An aspartate, held by a run of backbone groups from a nanobody loop, marks this site on a GCN5-related N-acetyltransferase from Chroococcales. All structures and effects on binding described here come from prediction, and none from laboratory measurement.

The target sequence is: MYSIRPEIKDDVEGVRLLLEKTFGRPQEADLVDTLREREVITLSMVAHIDGQIVGYIAFSPVEIESESSTQKILGLAPLAILPPYQRQEIGSKLVETGLIECQKMGYQAIVVLGAPEFYNRFGFRQASLYQLYSSFDIPSEFFMVKELLNGALGGHKGVVNYQPEFNQV

The starting nanobody is: QVQLAETGGGLVQPGGARTLSCAASESVESMAMMGWYRQAPGKPRELVAEIMISMGTIYGDSLKGRFTISRDNAANTVNLQMNNLAPEDTALYYCNAAPGRGRRGKLYWGQGTQVTVSS

The predicted pose of the binder on its target:
């Protein structure tokens, strides 16, 4: 049995261990630490089993280049699940719960980089259909967006920039 | 041009285990994304697992937690550990990679390695 809740201060070490195991290197854990230090994580949630952190999701602000607007758009990253626990669809539940919470907080859309086979079921669509493009050199079908408020992306177009810490990894 | 070569396929008994390896002609540590897909006879290709630097790791839903993707930087491979194999896991398994860094979002594929689970 697992449960999902917002990240708390005591989770920091468990989250680091999870990220290091999942990615096989420290840079993603370091990324999250630097985002915490700058206080730019809008929402982060953990999945846990008996006090062990087995899943993590974070959302942070993104900006569309050459737009002068007060956009309420977040980027979903990272998403990580400890390998022995993937059969329980913990990743799907983290995404679903995170999207609901972001919508309750008044955010308009979420972008993500990842396989469409996973993200399509949550209502993400290829971002280029909305004239939004990744700043990372990744195949375009992997950059996806979901409107949380219908029509929210109307009139917004361009390259989407994640927080600068994402450029260091 | 990134070259990807899968190894480790073959015939396996039900309940068995196997590790597939994907060797890359460039450093796997610097690849923006590497993943595994499979295609069973008469079925569309499906996601098995993906690592995308800074963004996440994800797995296909049909795997029931039996498969694990990992990077081995020393061997310069991306590995797929498969446990408790069943006949429905019989498929051609492909590795892919997007190296990033000025490659215009190019996606490279290996030739695939066959895994056959006896019935």
């Amino acid at each position: 049995m697992y449960s999902i809740r917002p990240e708390i201060k005591d989770d920091v070490e468990g989250v680091r261990l999870l990220l290091e195991k999942t990615f096989g290197r420290p840079q993603e854990a370091d990324l999250v630490d630097t985002l915490r230090e700058r206080e730019v994580i809008t929402l982060s949630m953990v999945a846990h089993i008996d006090g062990q952190i087995v899943g993590y999701i974070a959302f942070s602000p993104v900006e569309i280049e050459s737009e002068s607007s007060t956009q309420k758009i977040l980027g979903l990253a990272p998403l990580a699940i400890l390998p022995p626990y993937q059969r329980q669809e913990i990743g799907s539940k983290l995404v679903e719960t995170g999207l609901i919470e972001c919508q309750k907080m008044g955010y308009q859309a979420i972008v993500v980089l990842g396989a469409p086979e996973f993200y399509n079921r949550f209502g993400f669509r290829q971002a280029s259909l909305y004239q939004l493009y990744s700043s990372f050199d990744i195949p375009s079908e992997f950059f996806m967006v979901k409107e949380l408020l219908n029509g929210a992306l109307g009139g917004h177009k361009g390259v989407v920039n994640y927080q600068p810490e994402f450029n260091q990894v | 041009q990134v070259q990807l070569a899968e190894t480790g396929g073959g015939l396996v008994q039900p309940g068995g285990a196997r590790t597939l390896s994907c060797a890359a002609s460039e450093s796997v540590e610097s690849m923006a994304m590497m993943g595994w897909y499979r295609q069973a006879p008469g079925k569309p290709r499906e996601l098995v697992a993906e690592i995308m630097i800074s963004m996440g790791t994800i797995y296909g839903d049909s795997l029931k937690g039996r498969f694990t993707i990992s990077r081995d930087n020393a061997a310069n491979t991306v590995n797929l550990q498969m446990n408790n194999l069943a006949p429905e896991d019989t498929a051609l398994y492909y590795c892919n990679a997007a190296p990033g860094r000025g490659r215009r979002g190019k996606l490279y594929w290996g030739q695939g390695t066959q895994v056959t689970v006896s019935s």

Numbering is sequential along each chain and follows no antibody scheme. The aspartate is target Asp137, which the binder's CDR3 loop surrounds. The CDR2 loop lies along the target strand bearing Leu79 and among several nonpolar side chains. Every substitution is in the binder, and each variant is compared with the working design, the best found up to that point.

With lysine in place of Arg101 and asparagine in place of Gly102, the binder is predicted to bind more tightly. Both CDR3 positions keep their backbone hydrogen bonds to target Asp137, and binder Glu29 gains one to target Arg25. The unchanged local contacts do not explain the gain. Both substitutions enter the working design.

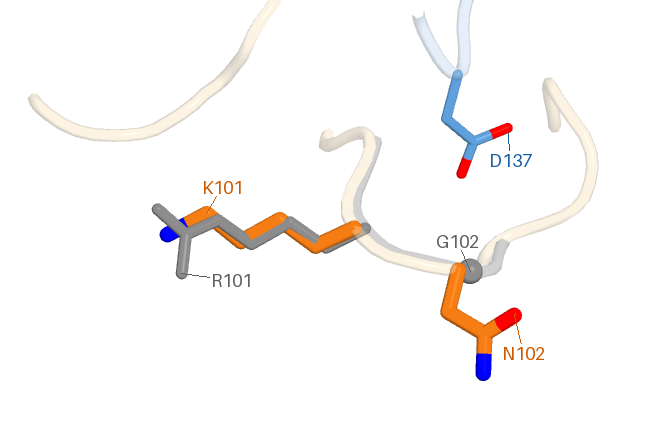
Lysine in place of Arg101 and asparagine in place of Gly102 near target Asp137, with old side chains gray, new ones orange and target residues blue. Only one of the repeated predictions is pictured each time, with dashes for its possible hydrogen bonds; the description keeps to bonds found in a majority of the models.

Valine in place of Thr57, in CDR2, is predicted to enhance binding. The backbone pairing with target Leu79 persists, and the side chain now rests against target Phe23 as well as Thr22. Valine keeps threonine's branched shape while exchanging a hydroxyl for a methyl, which probably suits the aromatic neighbour. It is carried forward.

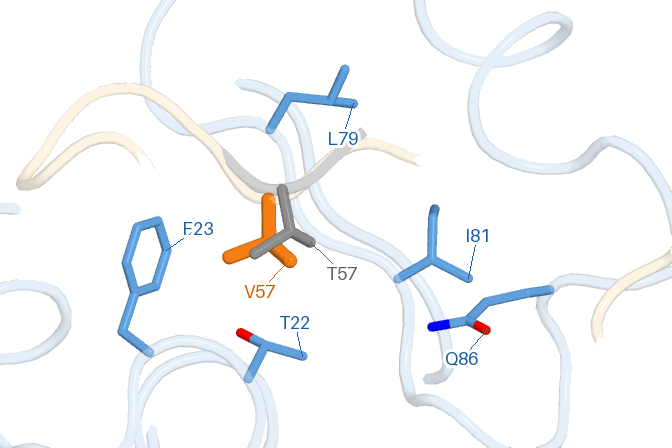
Valine in place of Thr57, with target Thr22, Phe23 and Leu79.

If the binder takes on tyrosine in place of Glu50, leucine in place of Ile51 and tyrosine in place of Lys106, its predicted engagement is severely impaired. Tyr50 lacks the glutamate's hydrogen bond to the backbone of target Ala115 and its contact with target Phe142. Position 51 only grazes the target, and 106 makes no consistent contact. The glutamate is thus the likeliest loss, though it is not tested alone.

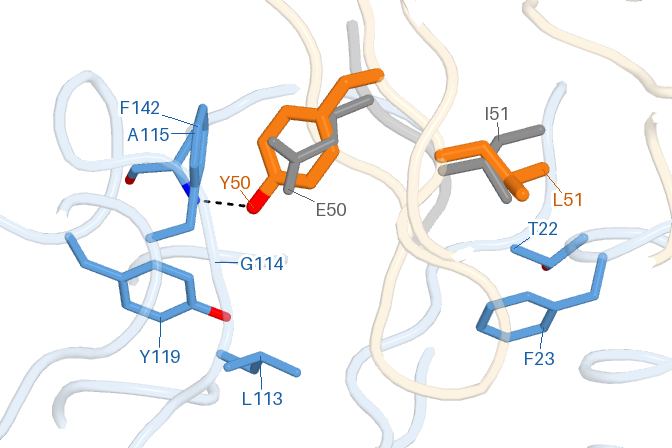
Tyrosine in place of Glu50 and leucine in place of Ile51, with target Phe23, Ala115 and Phe142.

Glutamate in place of Gly105 gives a much worse binder in the model. The new side chain meets target Ile138, but positions 104 and 105 both lose their backbone bonds to target Asp137, and binder Leu107 leaves target Pro139. The turn may need glycine's flexibility, or may not tolerate an acid at this spot.

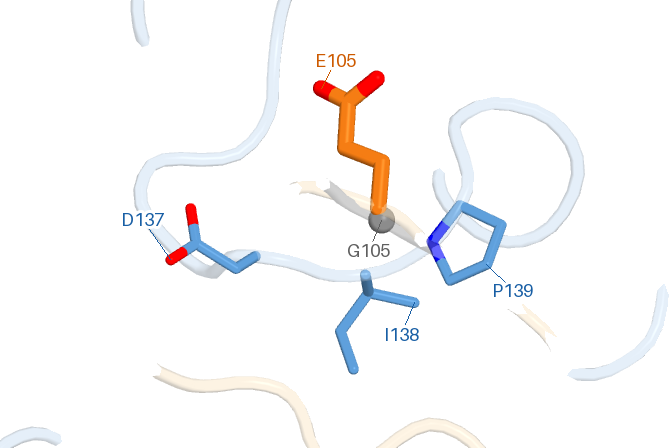
Glutamate in place of Gly105, with target Asp137, Ile138 and Pro139.

For valine in place of Ala98, lysine in place of Arg103 and arginine in place of Leu107, the prediction is strongly unfavorable. The complex cannot be modelled reliably, so the new contacts are unknown. Ala98 and Leu107 both lie against target Pro139 in the working design, where added bulk or charge could be disruptive.

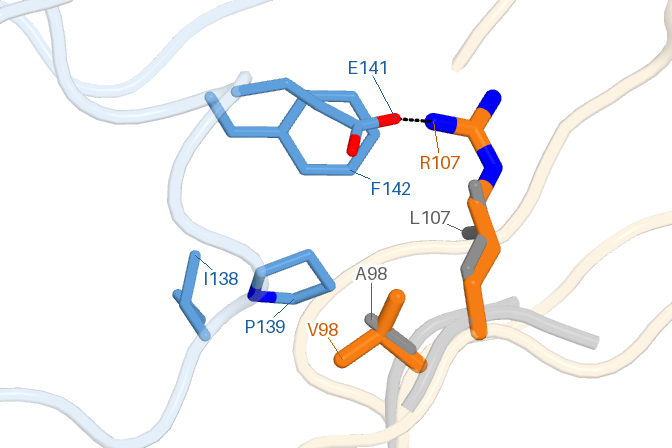
Arginine in place of Leu107 and valine in place of Ala98, with target Pro139 and Phe142.

Serine in place of Gly100, with tyrosine in place of Arg103, leaves the binder weaker by prediction. Position 100 stays marginal, while Tyr103 and its neighbour Asn102 lose their backbone bonds to target Asp137. Either substitution could have reshaped the loop.

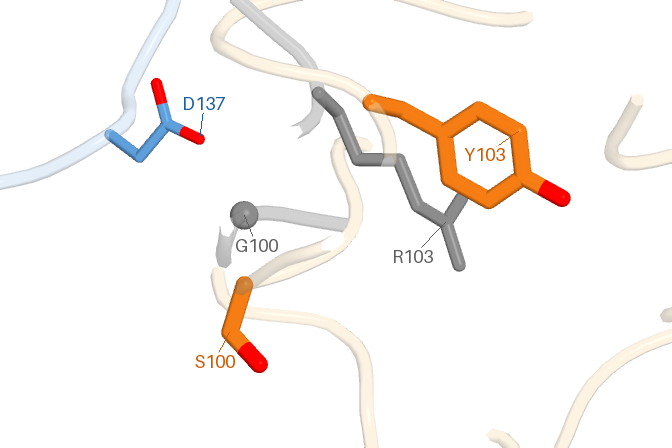
Tyrosine in place of Arg103 and serine in place of Gly100, with target Asp137.

With threonine in place of Ile53, isoleucine in place of Ser54 and lysine in place of Met55, the binder is expected to bind far more loosely. Ile54 adds contacts with target Leu31 and Phe166, but Thr53 gives up the packing against target Arg25 and Val169, and Lys55 loses target Tyr162. Placing a charge beside target Leu113 and Phe136 is plausibly costly, although the three effects cannot be separated.

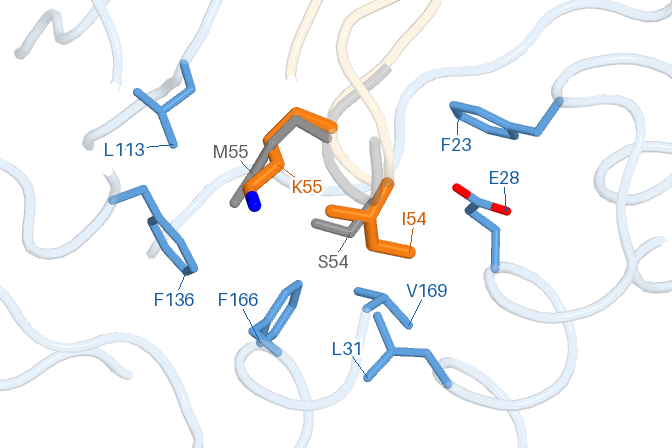
Lysine in place of Met55 and isoleucine in place of Ser54, with target Leu31, Leu113, Phe136 and Phe166.

Phenylalanine in place of Met52, glutamine in place of Ile53 and tyrosine in place of Ala98 together reduce predicted binding sharply. No dependable arrangement of the complex emerges. Met52 ordinarily fits against target Leu113, Gly114 and Phe142, and rigid rings here and at 98 may demand too much room.

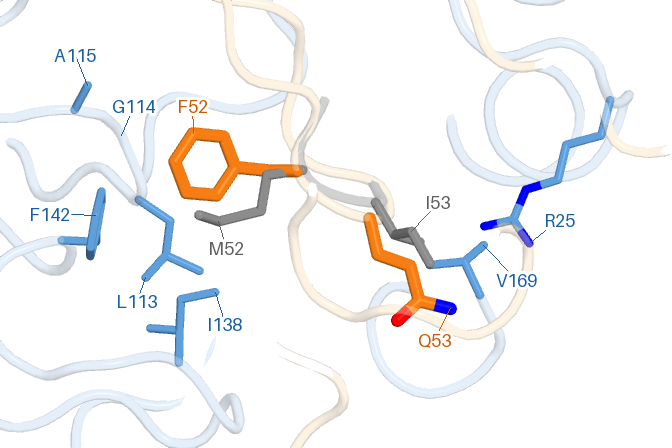
Phenylalanine in place of Met52 and glutamine in place of Ile53, with target Arg25, Leu113, Phe142 and Val169.

If the binder carries leucine in place of Val57, its modelled engagement is greatly impaired. The pairing with target Leu79 survives, but the side chain loses target Phe23, which binder Ile51 now contacts. Hydrophobicity alone seems insufficient: leucine is longer and branches farther from the backbone.

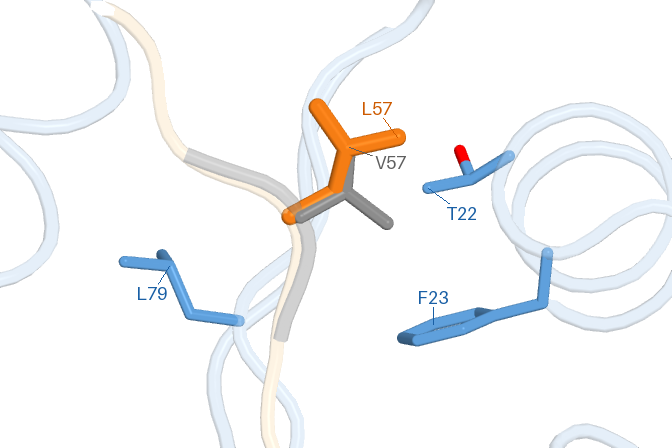
Leucine in place of Val57, with target Thr22, Phe23 and Leu79.

Methionine in place of Ala32, glycine in place of Ser54 and serine in place of Ala98 make a better predicted binder. In CDR1, alanine only brushes target Ile138, whereas methionine packs against both it and Phe136. Gly54 keeps the backbone bond to target Glu28 but loses target Val169, and Ser98 touches target Pro139 only lightly. Binder Ile51 gains target Phe23, Met55 gains target Phe166, and Gly100 pairs with the backbone of target Asp137. Better nonpolar packing may contribute, but the credit is shared, and all three join the working design.

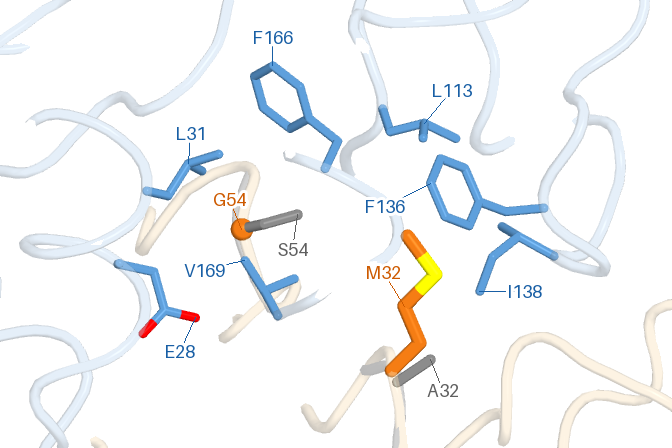
Glycine in place of Ser54 and methionine in place of Ala32, with target Glu28, Phe136 and Ile138.

The prediction for glutamate in place of Arg104 is neutral. The bond to target Asp137 comes from the backbone and survives the charge reversal, suggesting that this side chain matters little. Arginine stays.

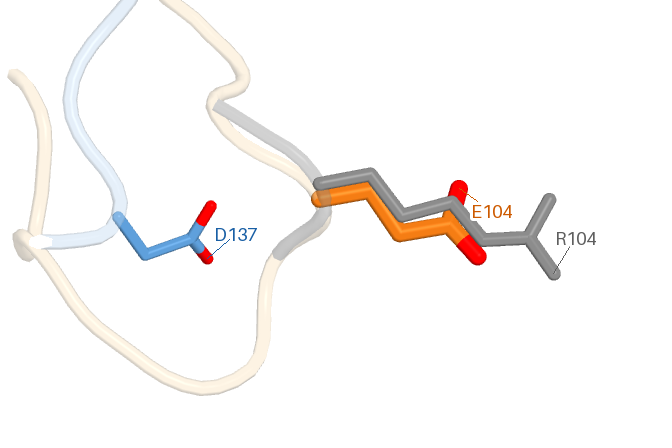
Glutamate in place of Arg104, with target Asp137.

Leucine in place of Met33 and isoleucine in place of Met52 leave predicted binding much like that of the working design. Leu33 adds target Ile138 to its contact with Phe142, while Ile52 only skims target Leu113 and Phe142. Gain and loss may cancel, and both methionines remain.

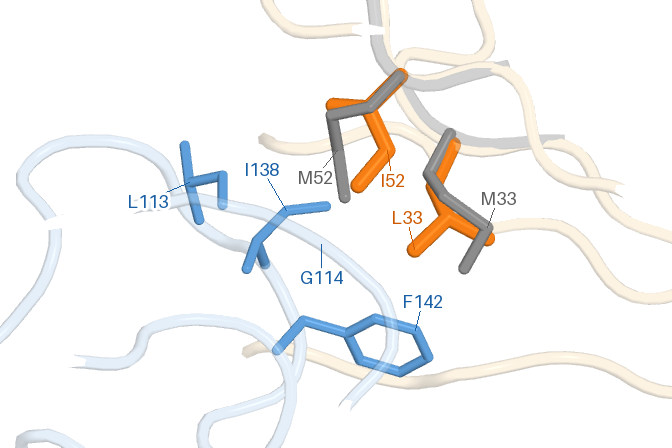
Isoleucine in place of Met52 and leucine in place of Met33, with target Leu113, Ile138 and Phe142.

With phenylalanine in place of Val57, the binder is predicted to bind much more loosely. The ring keeps valine's partners, target Thr22, Phe23 and Leu79, but binder Ile58 loses target Ala115 and binder Leu47 loses its backbone bond to target Glu117. Together with the leucine result, this suggests that larger side chains here displace the surrounding interface.

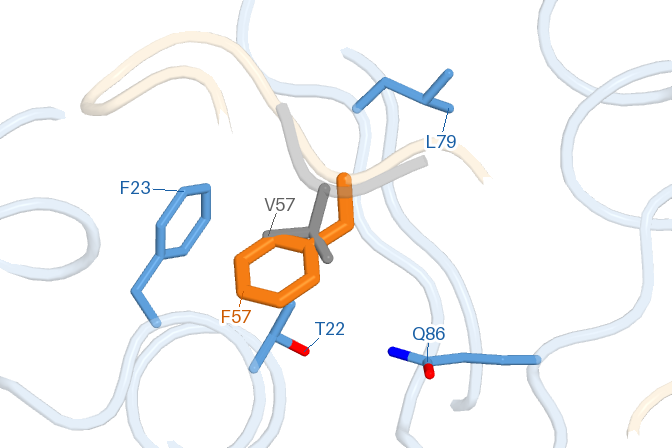
Phenylalanine in place of Val57, with target Thr22, Phe23 and Leu79.

Proline in place of Ile51 reduces predicted binding. Packing against target Phe23 disappears, as do the hydrogen bonds from binder Glu50 to target Ala115 and from binder Leu47 to target Glu117. Proline lacks an amide hydrogen and constrains the backbone, so it probably distorts this strand.

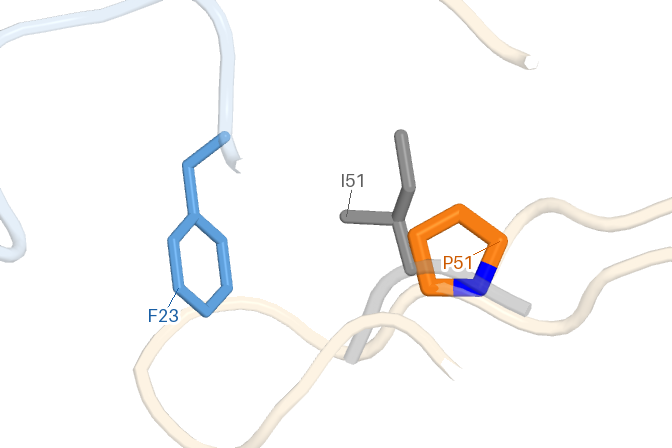
Proline in place of Ile51, with target Phe23.

If the binder takes on lysine in place of Tyr59 and valine in place of Ser98, its engagement is expected to suffer badly. Lys59 adds a hydrogen bond to target Gln86, and Val98 packs more fully against target Ile138 and Pro139. However, binder Gly100 and Arg103 lose their bonds to target Asp137. Valine may push CDR3 out of position, though the lysine cannot be excluded as a cause.

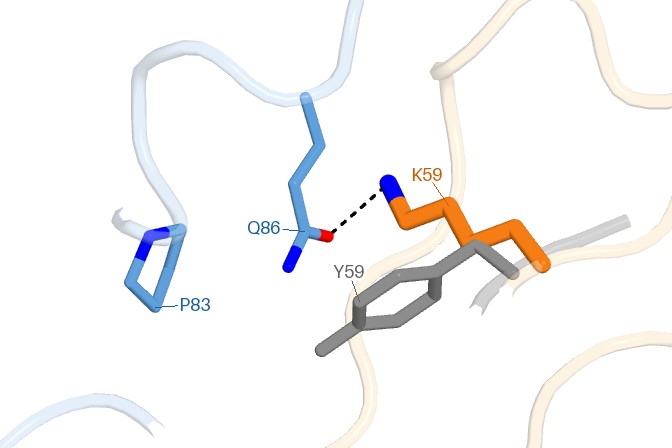
Lysine in place of Tyr59, with target Pro83 and Gln86.

Leucine in place of Ile53 brings no appreciable change in predicted binding. It retains target Arg25 and loses Val169, which suggests that the latter contact is dispensable. Isoleucine stays.

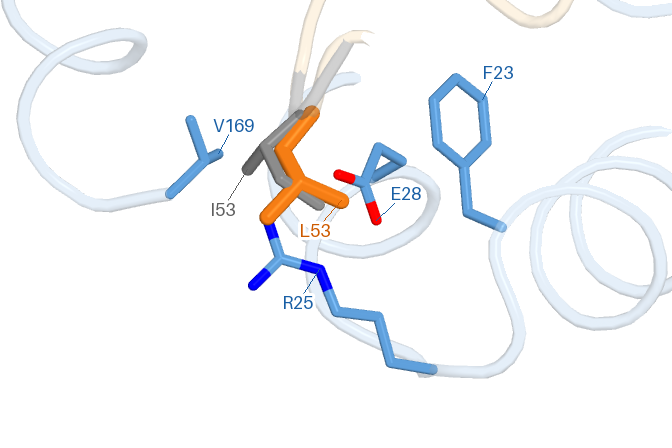
Leucine in place of Ile53, with target Arg25 and Val169.

The best design overall carries Met32, Gly54, Val57, Ser98, Lys101 and Asn102. It is predicted to bind far better than the starting nanobody, and its interface is modelled with confidence.

Its sequence is: QVQLAETGGGLVQPGGARTLSCAASESVESMMMMGWYRQAPGKPRELVAEIMIGMGVIYGDSLKGRFTISRDNAANTVNLQMNNLAPEDTALYYCNASPGKNRRGKLYWGQGTQVTVSS

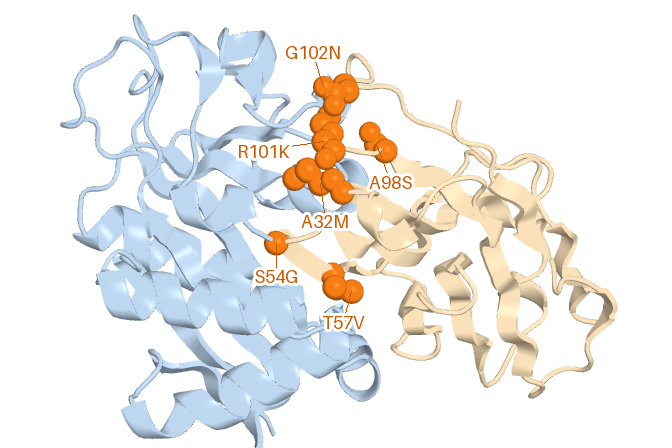
The final complex, with the target pale blue, the binder pale orange and side chains that differ from the start as orange spheres.

The predictions favor a binder that holds target Asp137 through the backbone of CDR3, with glycine at 105 and probably a small residue at 98; charge at 104 matters little. In CDR2, they favor backbone pairing with target Leu79 through positions 55 and 57, compact valine at 57 against target Thr22 and Phe23, and a branched aliphatic residue at 53. Less directly, they support Glu50 bonded to target Ala115, and aliphatic side chains at 32, 33, 52, 55 and 107 over the patch formed by target Leu113, Phe136, Ile138, Pro139 and Phe142. They argue against enlarging position 57, placing proline at 51 or glutamate at 105, and, more tentatively, introducing charge at 55 or 107. Above all, they disfavor new side-chain contacts that come at the expense of the hydrogen bonds around target Asp137.